# Nanobody edits at the interface with MKRN2 opposite strand protein-like

Target, MKRN2 opposite strand protein-like from Percomorphaceae (possibly a single domain): METGDLVRFRHCGRTVYTLGSPAGLWCPACGLAVRLGLMEAPVRIRIPLRDGHRTACCFLITSRFGAAGFSEENESELHVGISNSKGVVFNYTESGIRCQQQGWEQSIVIPLVAPSNDSLSFRMLWDEQLETYSRLNTWTAARFQEQREFGSCCYGFALSFINHVMKEEGKQPISRERFTSQYILPRTEATSRYLSVYQHVCQHGHYMTGDGDGP

Starting nanobody (VHH): QVQLQESGGGLVQAGGSLRLSCTTSGFTSSIYGMSWFRQAPGEEREFVGAINLKSGYTDYADSVKGRFTISRDNAKNTFYLQMNSLKTEDTAVYYCAAERLSDSDDYIFDVYRYWGQGTQVTVSS

The target site comprises a strand and loop (Pro111 to Ser119), the following helix (Leu120 to Glu128), and a mostly helical surface with residues from Ile162 to Tyr183. Initially, the nanobody's CDR3 runs along the loop and reaches the hydrophobic side chains beside it, while CDR1 and CDR2 meet the helices.

All structures and effects described here come from structure prediction, not measurement. Residues are numbered sequentially along each chain, not by an antibody scheme. Each design is made from and compared with the baseline, the best design so far.

## 1. Asp103→Ser, Tyr107→Phe and Ile108→Leu

Together, these CDR3 edits improve predicted binding and become the baseline. Ser103 grazes target Lys171, whereas Asp103 has no steady partner. Phe107 retains the contacts along target Pro111 to Pro115. Leu108 keeps the backbone hydrogen bond to target Leu112 and the packing against Phe179 and Tyr183, but loses Ile162, Met166 and a hydrogen bond to Lys171.

Elsewhere, binder Ser55 gains a hydrogen bond to target Glu128, and binder Leu101 loses contact with Lys171. No single edit can be credited.

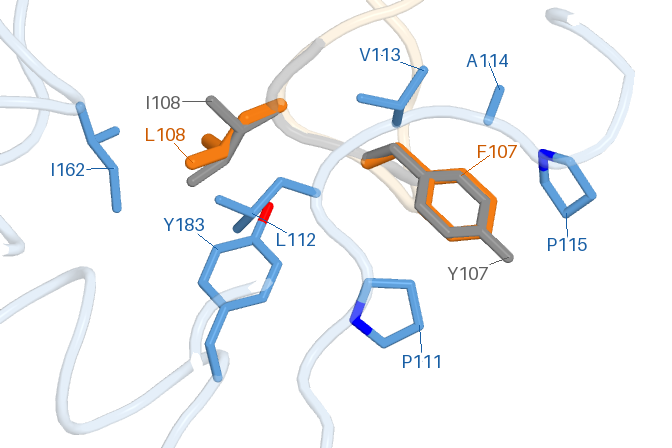
Ile108→Leu and Tyr107→Phe beside target Pro111 to Pro115, Ile162 and Tyr183, with old side chains gray, new ones orange and target residues blue. The close-ups each come from a single predicted structure, whose polar contacts are dashed; only those that persist from model to model count as bonds in the text.

## 2. Arg113→Glu

This CDR3 edit is predicted to be strongly deleterious and is dropped. Binder Arg113 hydrogen-bonds to the backbone of target Asp118, whereas the variant has no reliably modelled position on the target. Glutamate cannot replace arginine as a hydrogen-bond donor, and its charge may repel Asp118.

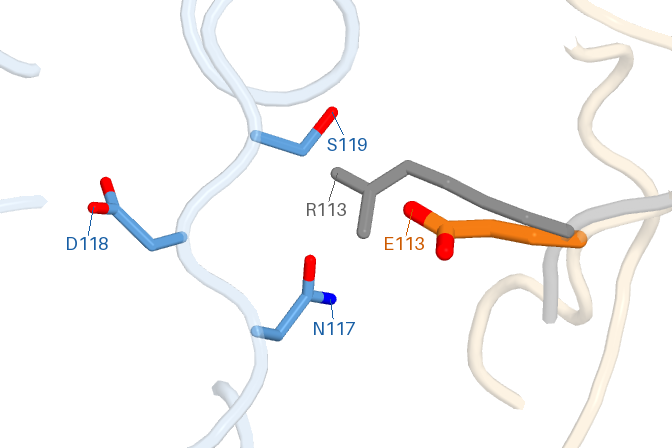
Arg113→Glu, overlaid on the baseline pose, near target Asn117, Asp118 and Ser119.

## 3. Ala50→Asp, Phe109→Tyr and Arg113→Asn

Predicted binding is greatly reduced by this combination, so the baseline stands. Before the edits, CDR2 Ala50 rests against target Ser121, and CDR3 Phe109 sits among target Leu112, Val113, Phe122, Trp126, Ile162, Val165 and Met166. Afterwards, the complex is uncertain. A charge beside Ser121, a hydroxyl in that hydrophobic pocket, or a side chain too short to reach target Asp118 could each be responsible.

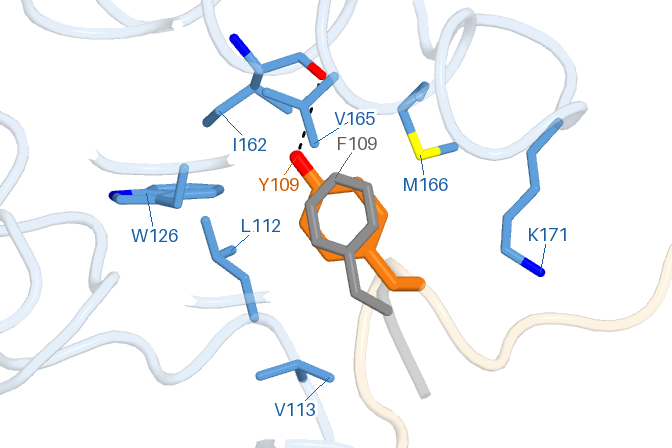
Phe109→Tyr among target Leu112, Val113, Trp126, Ile162, Val165 and Met166.

## 4. Leu108→Trp

Enlarging this CDR3 residue is expected to hurt severely, and leucine stays. Leu108 pairs its backbone with target Leu112 and leans on Phe179 and Tyr183, but no convincing bound arrangement emerges with tryptophan. Since isoleucine and leucine both fit, the indole is probably too bulky.

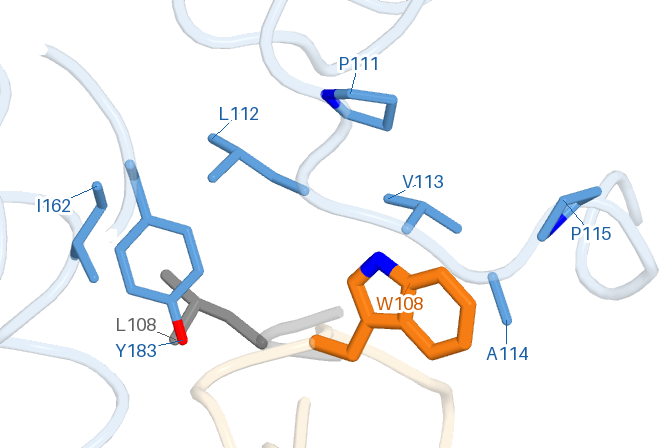
Leu108→Trp with target Pro111 to Pro115, Ile162 and Tyr183.

## 5. Val111→Ser

Serine at this CDR3 position sharply reduces predicted binding and is not kept. Val111 lies against target Asn117 and Phe122 in the baseline, while the variant cannot be placed with confidence. The smaller, polar side chain may remove nonpolar cover from Phe122, which also lines the pocket for binder Phe109.

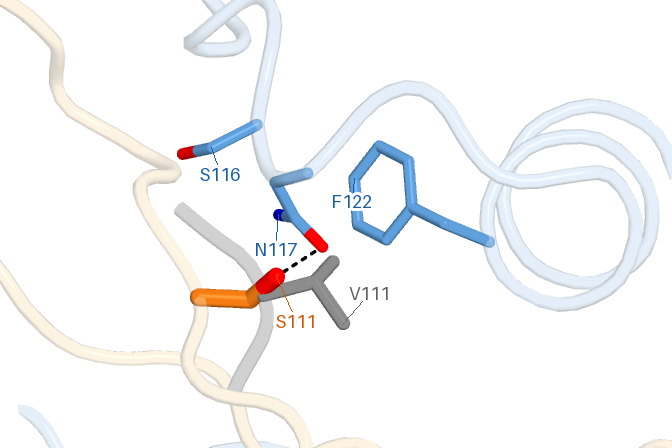
Val111→Ser near target Ser116, Asn117 and Phe122.

## 6. Phe109→Val

This edit is predicted to be highly deleterious and is discarded. Besides occupying the hydrophobic pocket, Phe109 makes backbone hydrogen bonds with target Leu112 and Ala114. With valine, the binding mode is unresolved. Hydrophobicity alone thus appears insufficient, probably because valine is too short to fill the space taken by the ring.

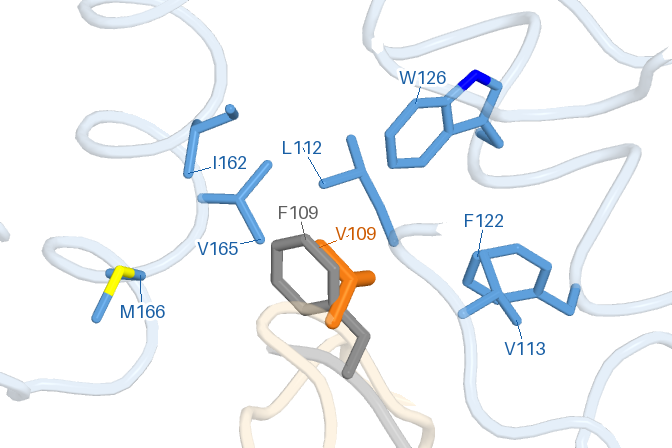
Phe109→Val among target Leu112, Val113, Phe122, Trp126, Ile162, Val165 and Met166.

## 7. Tyr32→Arg, Ser102→Arg and Ser103→Gly

These edits are jointly expected to hurt greatly, and none is carried forward. In the baseline, CDR1 Tyr32 contacts target Ser121, Phe122 and Leu125, while the binder's Ser102 backbone hydrogen-bonds to target Lys171 and Ser103 brushes the same lysine. The variant yields no dependable complex. Possible causes include lost aromatic packing, repulsion between Arg102 and Lys171, and a CDR3 loosened by glycine.

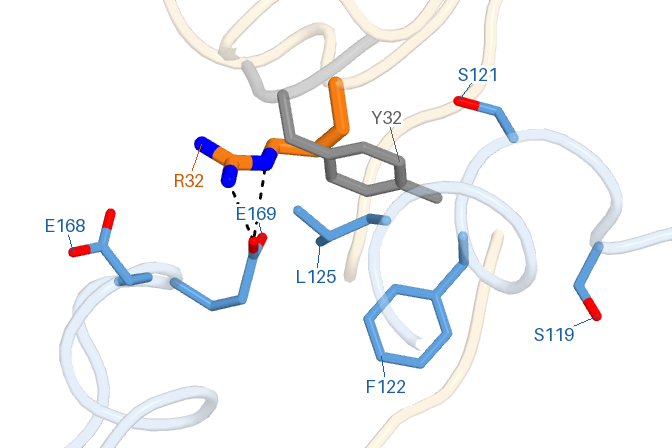
Tyr32→Arg near target Ser121, Phe122, Leu125, Glu168 and Glu169.

## 8. Tyr57→Asn

Predicted binding is improved by this CDR2 edit, which joins the baseline. Tyr57 lies against target Met124, whereas Asn57 hydrogen-bonds to target Glu128, already a partner of binder Ser55. A compact hydrogen-bond donor seems to suit this acidic spot better than a large ring.

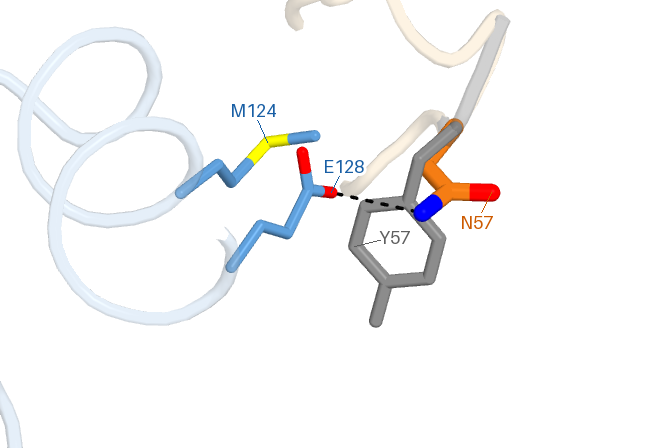
Tyr57→Asn beside target Met124 and Glu128.

## 9. Tyr32→Arg, Ser55→Asn and Leu101→Tyr

This set is predicted to be severely deleterious, leaving the baseline as it is. Each original residue has a role: Tyr32 covers the target helix around Phe122, CDR2 Ser55 bonds to target Glu128, and CDR3 Leu101 contacts target Phe122 and Glu169. The variant's placement is too uncertain to interpret. Arg32 also occurs in design 7, which makes it suspect, but it is never tested alone.

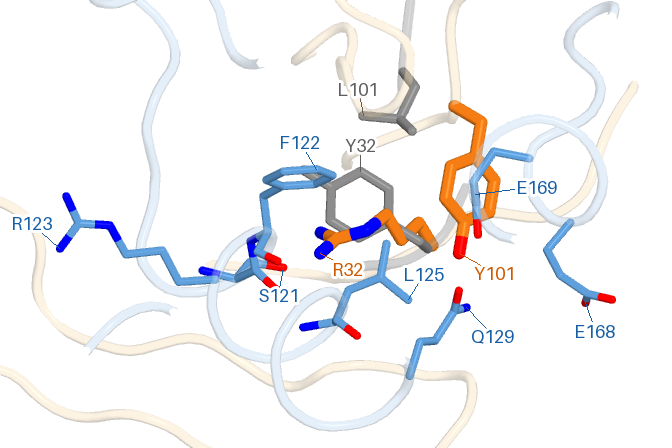
Tyr32→Arg and Leu101→Tyr, overlaid on the baseline pose, near target Ser121, Phe122, Leu125 and Glu169.

## 10. Leu101→Arg

With arginine here, predicted binding is much reduced, so leucine is retained. Although nearby target Glu169 could offer a salt bridge, no well-defined complex results. The loss may reflect poorer nonpolar packing on target Phe122, or a positive charge brought close to Lys171.

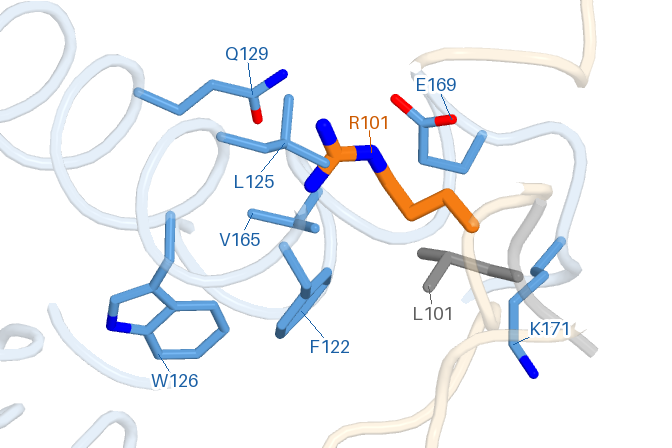
Leu101→Arg, overlaid on the baseline pose, near target Phe122, Leu125, Glu169 and Lys171.

## 11. Tyr32→Phe

Removing this CDR1 hydroxyl is expected to help, and Phe32 enters the baseline. Both rings contact target Ser121, Phe122 and Leu125, while binder Val111 loses its contact with target Asn117. These contacts do not explain the gain, although a less polar ring may suit the largely hydrophobic patch.

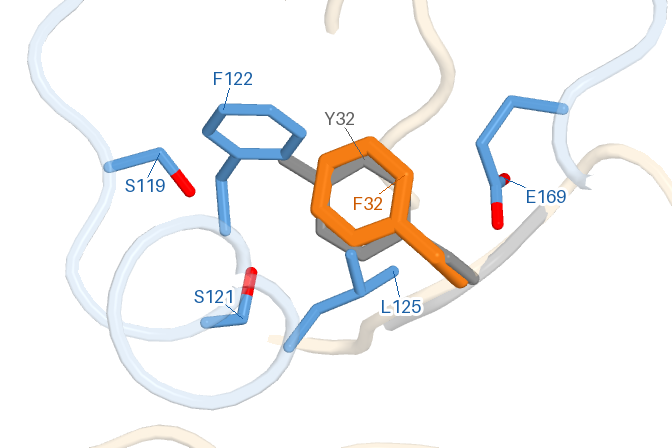
Tyr32→Phe with target Ser119, Ser121, Phe122, Leu125 and Glu169.

## 12. Gly33→Phe

Adding a second, adjacent ring in CDR1 greatly reduces predicted binding, and glycine stays. Gly33 only skims target Ser121. Phe33 reaches Ser121, Met124 and Leu125, and binder Asn52 gains a hydrogen bond to target Glu128. However, binder Phe32 loses target Ser121 and Phe122, and binder Glu99 loses its hydrogen bond to target Ser119. The added bulk apparently displaces interactions worth more than those it creates.

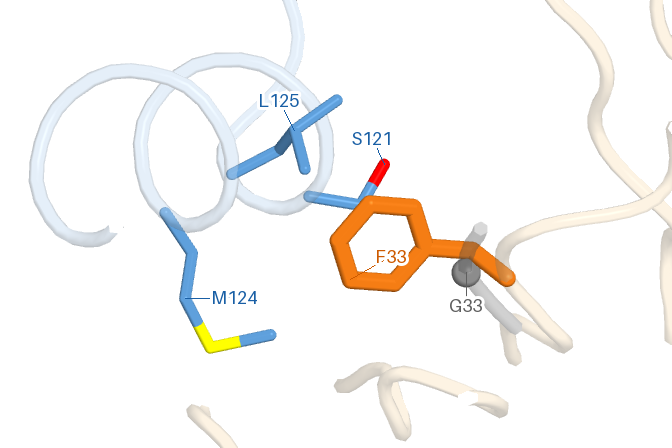
Gly33→Phe beside target Ser121, Met124 and Leu125.

## 13. Phe107→Tyr

Restoring the starting tyrosine is predicted to be neutral, and the baseline keeps Phe107. Either ring lies along target Pro111 to Pro115, so the hydroxyl seems unimportant. This suggests that the gain in design 1 owes more to its other edits.

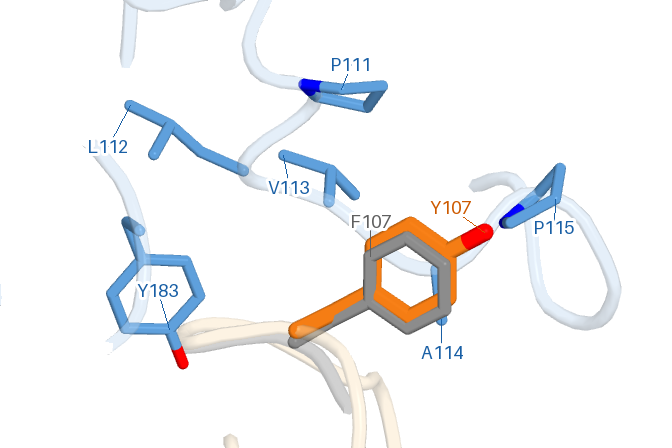
Phe107→Tyr with target Pro111 to Pro115 and Tyr183.

## 14. Asn52→Leu

Predicted binding is essentially unchanged by this CDR2 edit, which is not adopted. Asn52 contacts target Met124, and leucine extends this to Leu125 and Glu128. Binder Asp59 and Asp110 also gain packing against target Met124 and Asn117, respectively. In exchange, the binder loses the Lys54 salt bridge to target Glu169, the Glu99 hydrogen bond to target Ser119, and the Leu101 contact with target Lys171, which the current baseline has regained. The gains and losses plausibly cancel.

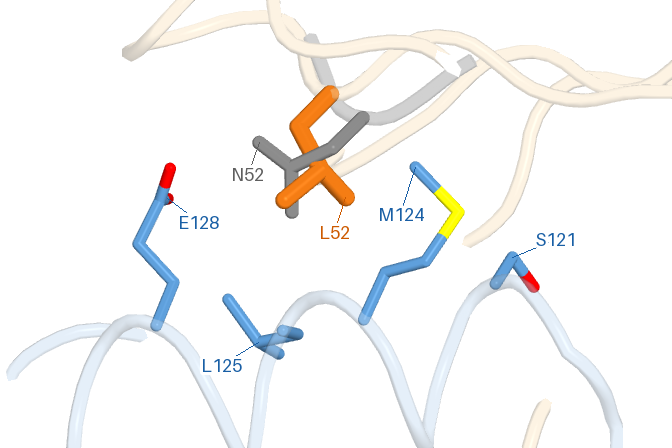
Asn52→Leu near target Ser121, Met124, Leu125 and Glu128.

## 15. Asn57→Ser

This edit is expected to make little difference, and Asn57 remains. Serine preserves the hydrogen bond to target Glu128, consistent with either small polar side chain serving here.

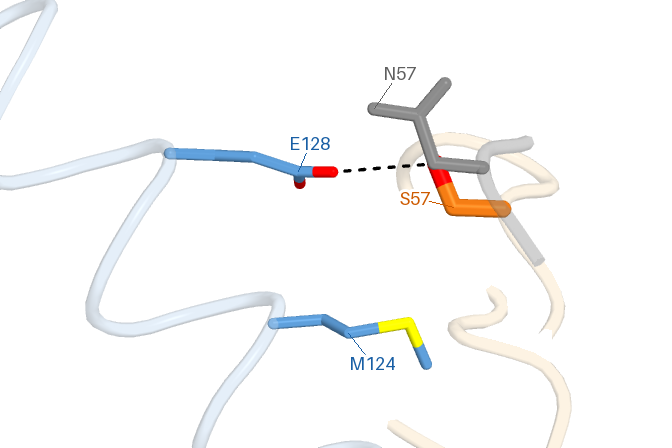
Asn57→Ser beside target Met124 and Glu128.

## The final design and what the target favors

Design 11 is the best overall, with predicted binding greatly improved over the start. It carries Tyr32→Phe, Tyr57→Asn, Asp103→Ser, Tyr107→Phe and Ile108→Leu.

Final nanobody: QVQLQESGGGLVQAGGSLRLSCTTSGFTSSIFGMSWFRQAPGEEREFVGAINLKSGNTDYADSVKGRFTISRDNAKNTFYLQMNSLKTEDTAVYYCAAERLSSSDDFLFDVYRYWGQGTQVTVSS

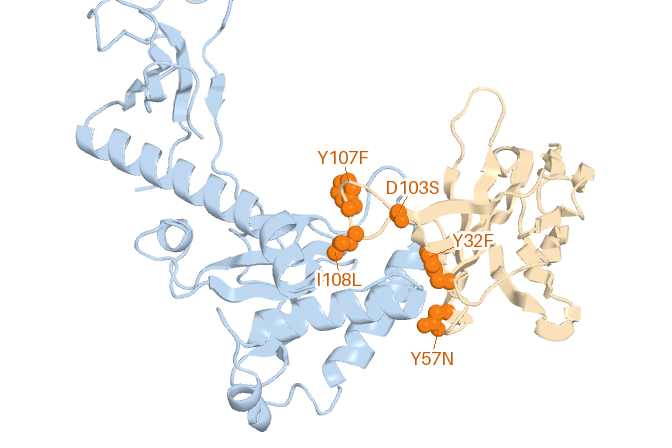
The final complex, with the target pale blue, the binder pale orange and side chains that differ from the start shown as orange spheres.

The predictions favor a hydrophobic CDR3 whose backbone pairs with target Leu112 and Ala114. On the binder, this means phenylalanine or tyrosine at 107, a medium aliphatic residue at 108, and phenylalanine filling the pocket at 109, supported by Leu101, Val111 and the hydrogen bond from Arg113 to target Asp118.

Against the target helices, they favor phenylalanine at binder position 32, glycine at 33, and a small hydrogen-bond donor at 57 that joins Ser55 on target Glu128. Position 52 accepts asparagine or leucine. Binder Lys54 and Glu99 supply further polar contacts, though neither is edited.

The single changes to avoid, according to the predictions, are large rings at 33 or 108, a smaller side chain at 109, serine at 111, arginine at 101 and charge reversal at 113.